Designing a minibinder for DNA polymerase III subunit chi

The target is DNA polymerase III subunit chi from Methylococcaceae.

Target sequence: MTRVDFYLLPTSDARERLVWVCRLAEKAYRGGHRIHIHSRDGAEAQVLDDLLWSFRASSFVPHLRLGAAEPDEFTPVTLGQGDQRPEDCDVLINLAPAIPEWNGRFQRIAELVPQGDEERHMSREHFRQYKALGYQLETHDLETAPPMNG

Starting binder: SEEELLEKLKLILETLEKKYNKLVKSLEEEDTEKAKRVVKMIERYYEQIKKMPLQTKVVKDILEILEIVINHPEKAEEYKEEFLELVEEVKAQ

Here is the predicted structure of the unmutated complex.
């Protein structure tokens, strides 16, 4: 059964949201998971592509954009947008305004919700849709800010 | 810190070693499309290493081999032993 985690971020800044995405992807990668990050568009996916290399000095998160190269066992993180479908991933990090139609293929879905009325409205729409699908939902309040030093 | 950068470099090189081997295998199997995709991934790691502050002689030698292989993938087998030796030298640091 798919589990959905909503992370309520302590920021309204788009760049800081993407840093949180990178941290979550790194944590899941280190936990042995294969992750797909689905962006609203190609510009966001490109920013994430660059950011995953550098968001933390010691980090290494093997990743690629779908269509640019083929995923393998040594590159467990994929970035995509639009109609691009991941293969063999067990975690979805959804940044798109719509829930992908293939959402049921994942063991876990993460939604990262920045501060702001529109963002919170979209989050509530997604929450209702996941609930209607019968998924287990949990909300995590991260207003204590991201701990940069652990 | 310099220790953190060295550890990141070692992790990058571990993955790159596997991609290098995959390139050689793809070319032996005459899978040209797979080889092209692996070369693109190798180029991504090459660019990341090139941006790092740790530019020792060993690192520069690794980058030189990678540049040759990126531009002339058919030479990958020829440089494989030297590439692996250089990677091991970094890992020993």
């Amino acid at each position: 059964m798919t589990r959905v985690d909503f992370y309520l971020l302590p920021t309204s800044d788009a760049r800081e949201r993407l840093v949180w995405v990178c941290r979550l992807a790194e944590k899941a990668y280190r936990g042995g998971h294969r992750i797909h990050i689905h962006s609203r568009d190609g510009a966001e996916a490109q920013v994430l592509d660059d950011l995953l290399w550098s968001f933390r000095a010691s980090s290494f998160v093997p990743h690629l954009r779908l269509g640019a190269a083929e995923p393998d066992e040594f590159t467990p993180v994929t970035l995509g947008q639009g109609d691009q479908r991941p293969e063999d991933c067990d975690v979805l990090i959804n940044l798109a305004p719509a829930i992908p139609e293939w959402n049921g293929r994942f063991q876990r879905i993460a939604e990262l919700v920045p501060q702001g009325d529109e963002e919170r409205h979209m989050s509530r729409e997604h929450f209702r849709q996941y609930k209607a699908l019968g998924y287990q939902l949990e909300t995590h309040d991260l207003e204590t800010a991201p701990p940069m030093n652990g | 810190s310099e220790e953190e950068l060295l550890e990141k470099l070692k992790l990058i090189l571990e993955t790159l070693e596997k991609k290098y081997n995959k390139l050689v295998k793809s070319l032996e199997e005459e899978d040209t499309e797979k080889a092209k995709r692996v070369v693109k991934m190798i180029e991504r790691y090459y660019e990341q290493i090139k941006k790092m502050p740790l530019q020792t002689k060993v690192v520069k030698d690794i980058l030189e081999i990678l540049e040759i292989v990126i531009n002339h993938p058919e030479k990958a087998e020829e440089y494989k032993e030297e590439f692996l030796e250089l990677v091991e030298e970094v890992k020993a640091q």

All structures and effects described here are a structural model's predictions, plausible but untested by experiment.

1. Q: What does p.Leu11Val + p.Tyr45Phe do, given that both original binder residues touch target Phe60, and Tyr45 also Trp53? A: Computed binding goes down, and the mutant cannot be placed reliably. Shortening Leu11 may uncover Phe60, though removing the tyrosine hydroxyl could also matter.

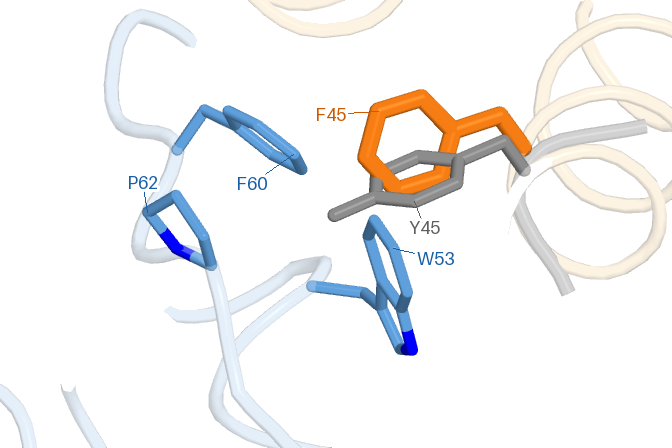
The p.Tyr45Phe edit beside target Trp53, Phe60 and Pro62, with the old side chain gray, the new one orange and target residues blue. The close-ups each come from a single predicted structure, whose polar contacts are dashed; the text goes by what most predictions agree on, which may be fewer bonds.

2. Q: Binder Lys18 lies against target Phe74, and Arg37 touches target Ala69 and forms a salt bridge with Glu70. How does p.Lys18Leu + p.Arg37Leu fare? A: It underperforms in silico, with no dependable pose. Losing two positive charges near an acidic target loop is a plausible cause.

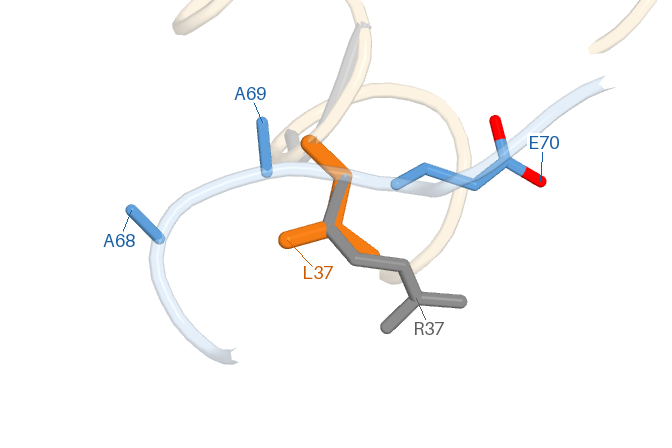
The p.Arg37Leu edit with target Ala68, Ala69 and Glu70.

3. Q: Binder Arg44 pairs with target Asp49 and hydrogen-bonds to His63; both it and Gln48 touch target Trp53. What about p.Arg44Glu + p.Gln48Ile? A: The pair is expected to reduce affinity, and its placement is uncertain. Glu44 may repel Asp49, but the edits cannot be judged separately.

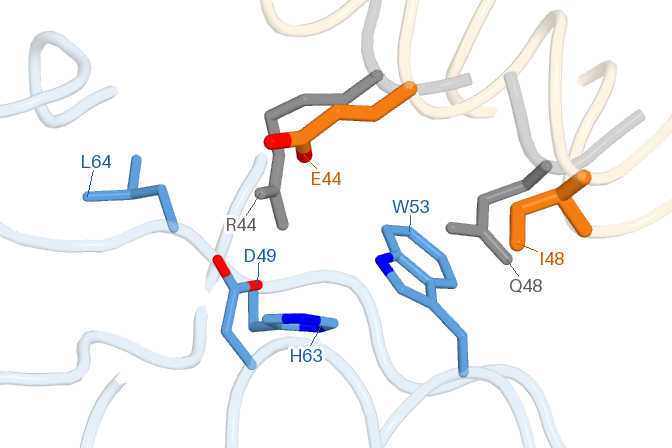
The p.Arg44Glu + p.Gln48Ile edits with target Asp49, Trp53, His63 and Leu64.

4. Q: What follows from p.Leu11Val + p.Arg37Glu, which alters the binder's contacts with target Phe60 and Glu70, respectively? A: The mutant comes out behind in the prediction, without a trustworthy pose. Like charges facing each other, or thinner cover over Phe60, could be responsible.

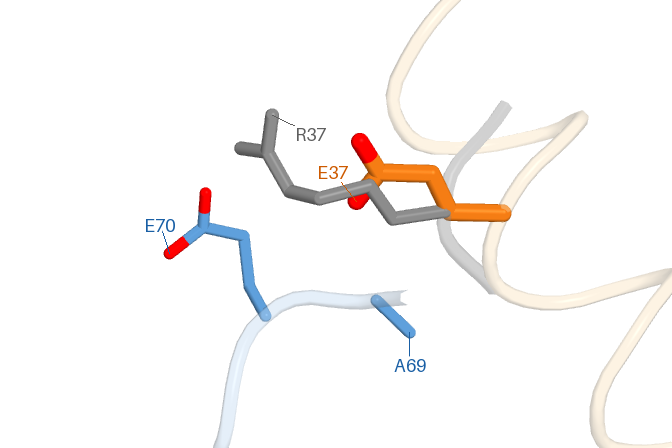
The p.Arg37Glu edit with target Ala69 and Glu70.

5. Q: Binder Glu7, on the first helix, has no lasting contact with the target. Does p.Glu7Gln matter? A: Computed binding is essentially unchanged. Gln7 makes no lasting contact either, and binder Lys8 loses a hydrogen bond to the target's Ser59 backbone at no evident cost.

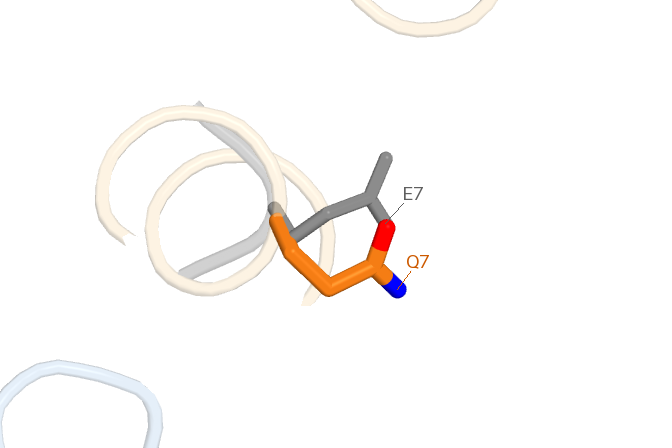
The p.Glu7Gln edit, with no target residue near enough to draw.

6. Q: Binder Leu5 grazes target Ala57, while Leu11 rests on target Phe60. What does p.Leu5Phe + p.Leu11Met bring? A: The prediction stays about level. Phe5 settles against Ala57 and Met11 keeps the Phe60 contact, suggesting that another long hydrophobic side chain can stand in for Leu11.

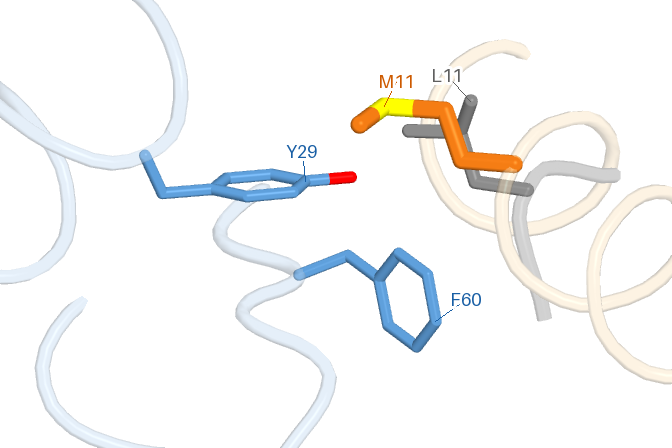
The p.Leu11Met edit with target Tyr29 and Phe60.

7. Q: Binder Thr15 and Tyr45 meet target Phe60 from different helices, Tyr45 also touching Trp53. How does p.Thr15Val + p.Tyr45Ile compare? A: It is predicted to boost binding and becomes the current lead. Val15 touches target Phe60 and Pro62, while Ile45 keeps only Phe60. Binder Leu11 loses Phe60, but Lys19 gains target Phe74. Replacing hydroxyl-bearing side chains with purely hydrophobic ones probably suits this nonpolar patch, though neither edit is tested alone.

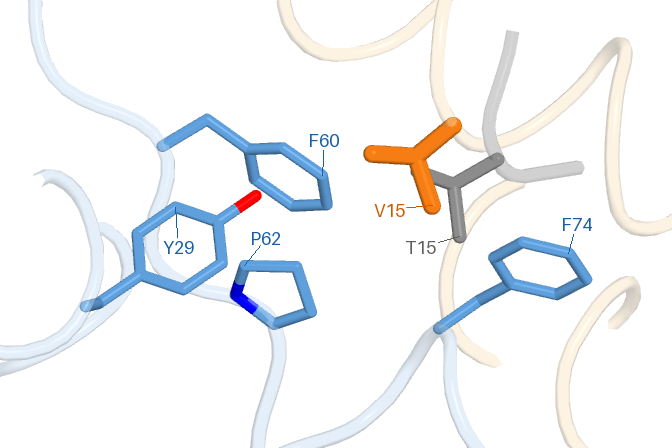
The p.Thr15Val edit with target Tyr29, Phe60, Pro62 and Phe74.

8. Q: In the current lead, Arg37 lies against target Glu70, and Met41 against target Leu64 and Thr75. What happens with p.Arg37Lys + p.Met41His? A: Computed binding goes up sharply, making this the current lead. Lys37 forms a salt bridge with Glu70. His41 retains Leu64 and hydrogen-bonds to target Asp72 and the Glu70 backbone, while binder Leu11 regains target Phe60. Together the edits seem to give the acidic loop the charge and hydrogen-bond donors it can use.

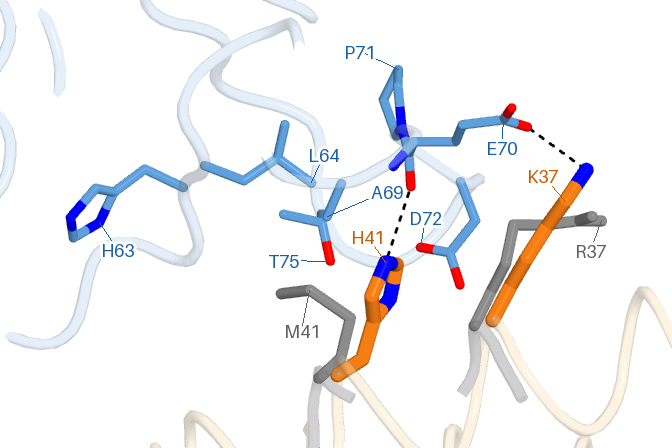
The p.Arg37Lys + p.Met41His edits with target Leu64, Glu70, Asp72 and Thr75.

9. Q: Binder Glu4 touches target Ala57 and Ser58; Lys8 touches target Ser58 and Ser59 and hydrogen-bonds to the Trp53 backbone. What of p.Glu4Lys + p.Lys8Ile? A: The mutant falls far behind in the prediction, and no convincing pose emerges. Isoleucine's side chain cannot supply that hydrogen bond, though the charge reversal at position 4 may share the blame.

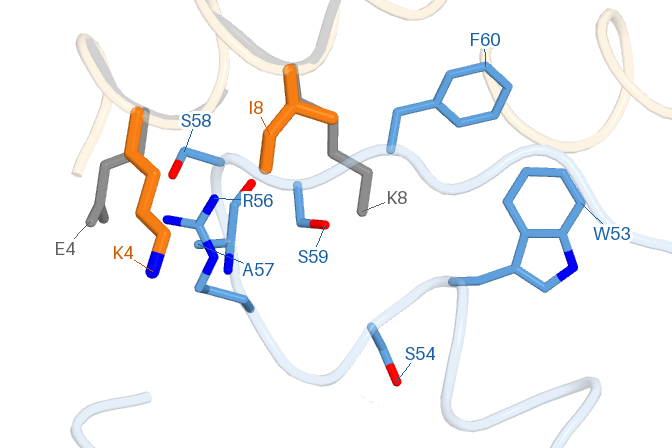
The p.Glu4Lys + p.Lys8Ile edits laid onto the earlier design's pose, with target Trp53, Ala57, Ser58 and Ser59.

10. Q: Binder Leu6 makes no regular target contact, whereas Lys18 leans on target Phe74. Where does p.Leu6Ile + p.Lys18Glu land? A: It is predicted to diminish binding greatly. Neither new residue holds a target contact. Glu18 is the likelier cause, giving up Phe74 and bringing negative charge toward the acidic loop.

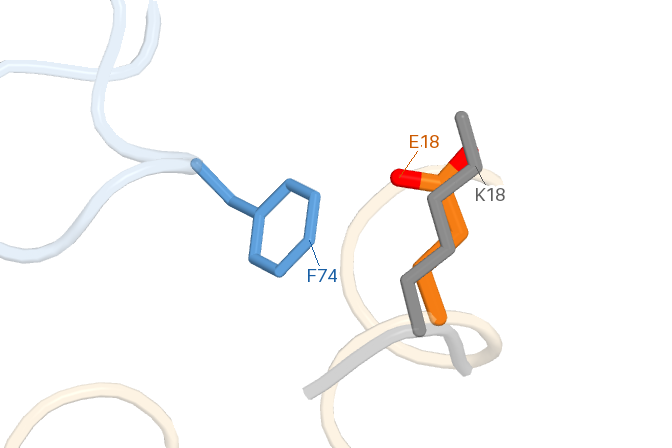
The p.Lys18Glu edit with target Phe74.

11. Q: With binder Glu4 on target Ala57 and Ser58, and Gln48 on target Trp53, what does p.Glu4Asp + p.Gln48Arg change? A: Predicted affinity holds about steady, so the current lead stays. Asp4 and Arg48 keep those contacts, and Arg48 adds a salt bridge to target Asp50. The cost of taking water away from the charges may offset their attraction.

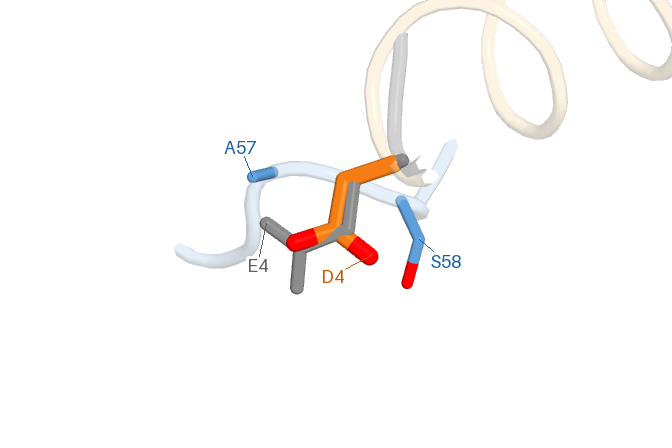
The p.Glu4Asp edit with target Ala57 and Ser58.

12. Q: Binder Ile12 also sits against target Phe60. What is the effect of p.Ile12Met? A: This single edit outperforms the current lead in silico and is carried forward. Met12 still touches Phe60, and binder Ile45, whose contact with that ring had lapsed, regains it. Flexible, unbranched methionine may let the hydrophobic cluster fit more snugly.

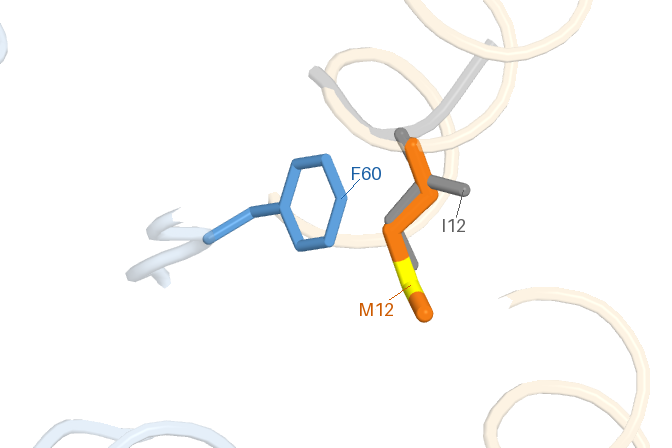
The p.Ile12Met edit with target Phe60.

13. Q: Binder Glu4 touches target Ala57 and Ser58; Lys19 pairs with target Asp72, touches Phe74 and hydrogen-bonds to Thr75. How does p.Glu4Asp + p.Lys19His do? A: It is expected to enhance affinity, and both edits enter the current lead. Asp4 keeps its contacts, His19 keeps only Phe74, and binder His41 shifts a hydrogen bond from Asp72 to Thr75. A ring may suit Phe74 and leave His41 room, although His19 is never tested alone.

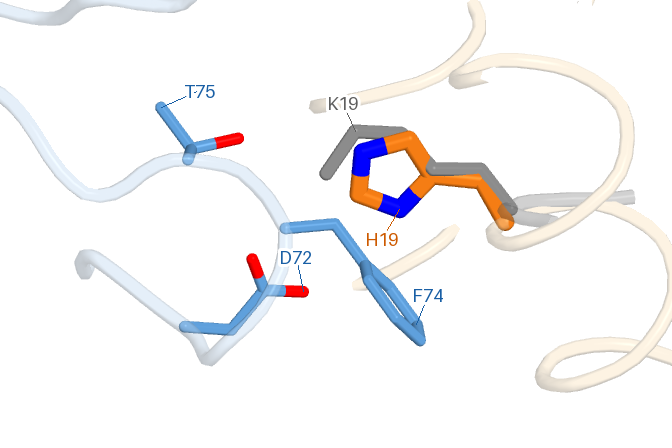
The p.Lys19His edit with target Asp72, Phe74 and Thr75.

14. Q: Binder Val15 covers target Phe60, while Arg44 engages target Asp49, Leu64 and the His63 backbone. What results from p.Val15Glu + p.Arg44Ala? A: Computed binding goes down steeply. Glu15 lies against target Phe60 and Pro62, probably a costly place for a charge. Ala44 loses all of arginine's partners and only brushes target Trp53.

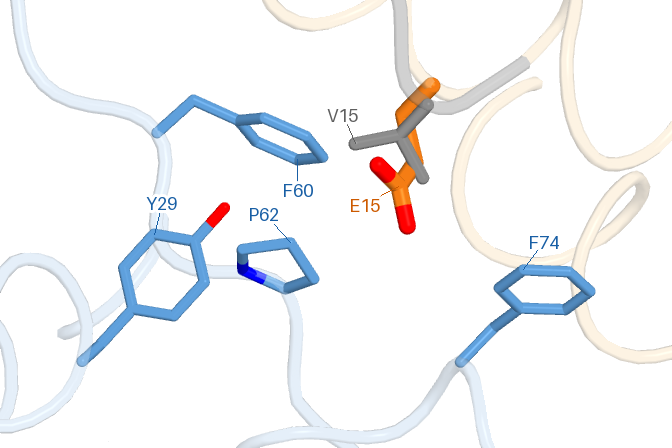
The p.Val15Glu edit with target Tyr29, Phe60, Pro62 and Phe74.

15. Q: What about p.Val15Glu + p.His19Leu, replacing binder residues that touch target Phe60 and Phe74, respectively? A: The mutant underperforms badly in silico. Glu15 remains on Phe60, but Leu19 and binder Lys18 lose Phe74, and binder Lys22 loses salt bridges to target Asp72 and Glu73. New loop contacts from binder Lys34 and Lys37 do not appear to compensate. Glu15 is the common suspect here and in mutant 14.

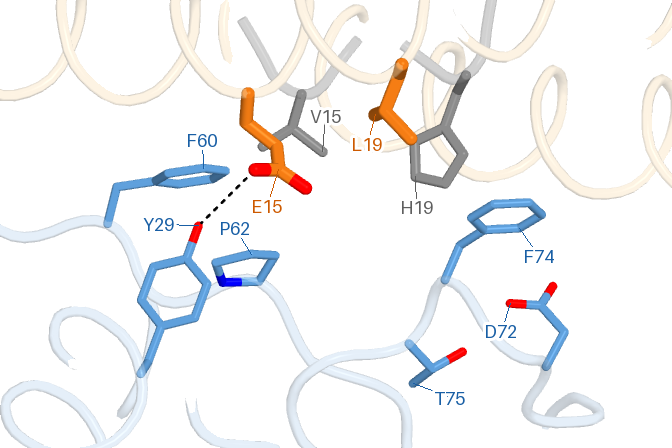
The p.Val15Glu + p.His19Leu edits with target Phe60, Pro62, Asp72 and Phe74.

16. Q: Binder Lys37 pairs with target Glu70, and His41 hydrogen-bonds to target Thr75 and the Glu70 backbone. How does p.Lys37Glu + p.His41Glu fare? A: It is expected to reduce affinity. Glu37 trades the salt bridge for a hydrogen bond to the Glu70 backbone, and Glu41 merely skims target Leu64, Ala69 and Thr75. The acidic loop likely repels the added carboxylates.

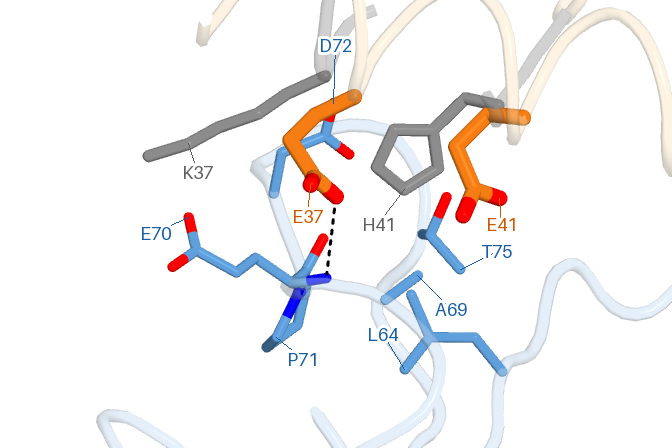
The p.Lys37Glu + p.His41Glu edits with target Leu64, Glu70, Asp72 and Thr75.

17. Q: Binder Arg44 has a salt bridge to target Asp49, a hydrogen bond to the His63 backbone and contact with Leu64. What does p.Arg44Met do? A: Computed binding barely moves, and the current lead stands. Met44 keeps only Leu64, so the polar bonds seem dispensable if a long side chain fills the space.

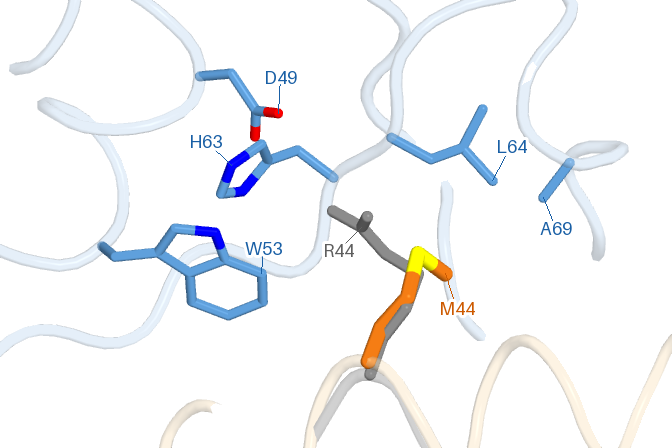
The p.Arg44Met edit with target Asp49, Trp53, His63 and Leu64.

The best design overall is mutant 13, which carries p.Glu4Asp + p.Ile12Met + p.Thr15Val + p.Lys19His + p.Arg37Lys + p.Met41His + p.Tyr45Ile. It comes out far ahead of the start in the prediction, with a confidently modelled interface.

Final binder: SEEDLLEKLKLMLEVLEKHYNKLVKSLEEEDTEKAKKVVKHIERIYEQIKKMPLQTKVVKDILEILEIVINHPEKAEEYKEEFLELVEEVKAQ

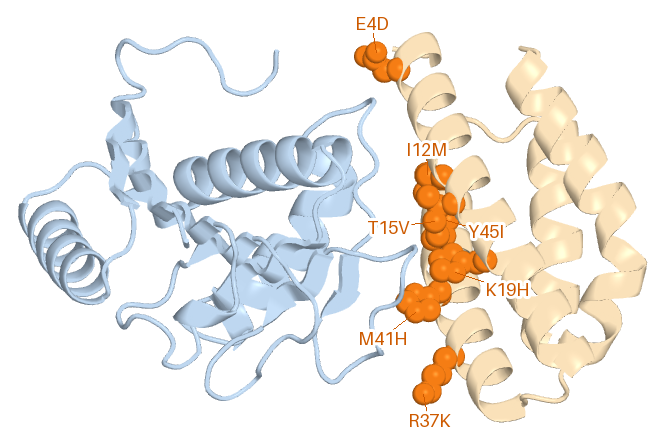
The whole final complex, with the target pale blue, the binder pale orange and side chains that differ from the start as orange spheres.

For this target, the predictions favor a hydrophobic cluster around its Phe60, built from binder Leu11, Met12, Val15 and Ile45. Along the target's acidic loop, Glu70 to Thr75, they favor positive charges and hydrogen-bond donors: binder Lys18 and His19 on Phe74, Lys22 by Asp72 and Glu73, Lys37 by Glu70, and His41 bonding to Thr75 and the loop backbone.

They also favor keeping binder Lys8 at the target's Trp53 backbone, an acidic residue at position 4, and a long side chain, arginine or methionine, at 44. The edits to avoid, all judged from paired changes, are glutamate at binder positions 15, 18, 37, 41 or 44, leucine at 18, 19 or 37, and shortening Leu11 to valine or Arg44 to alanine.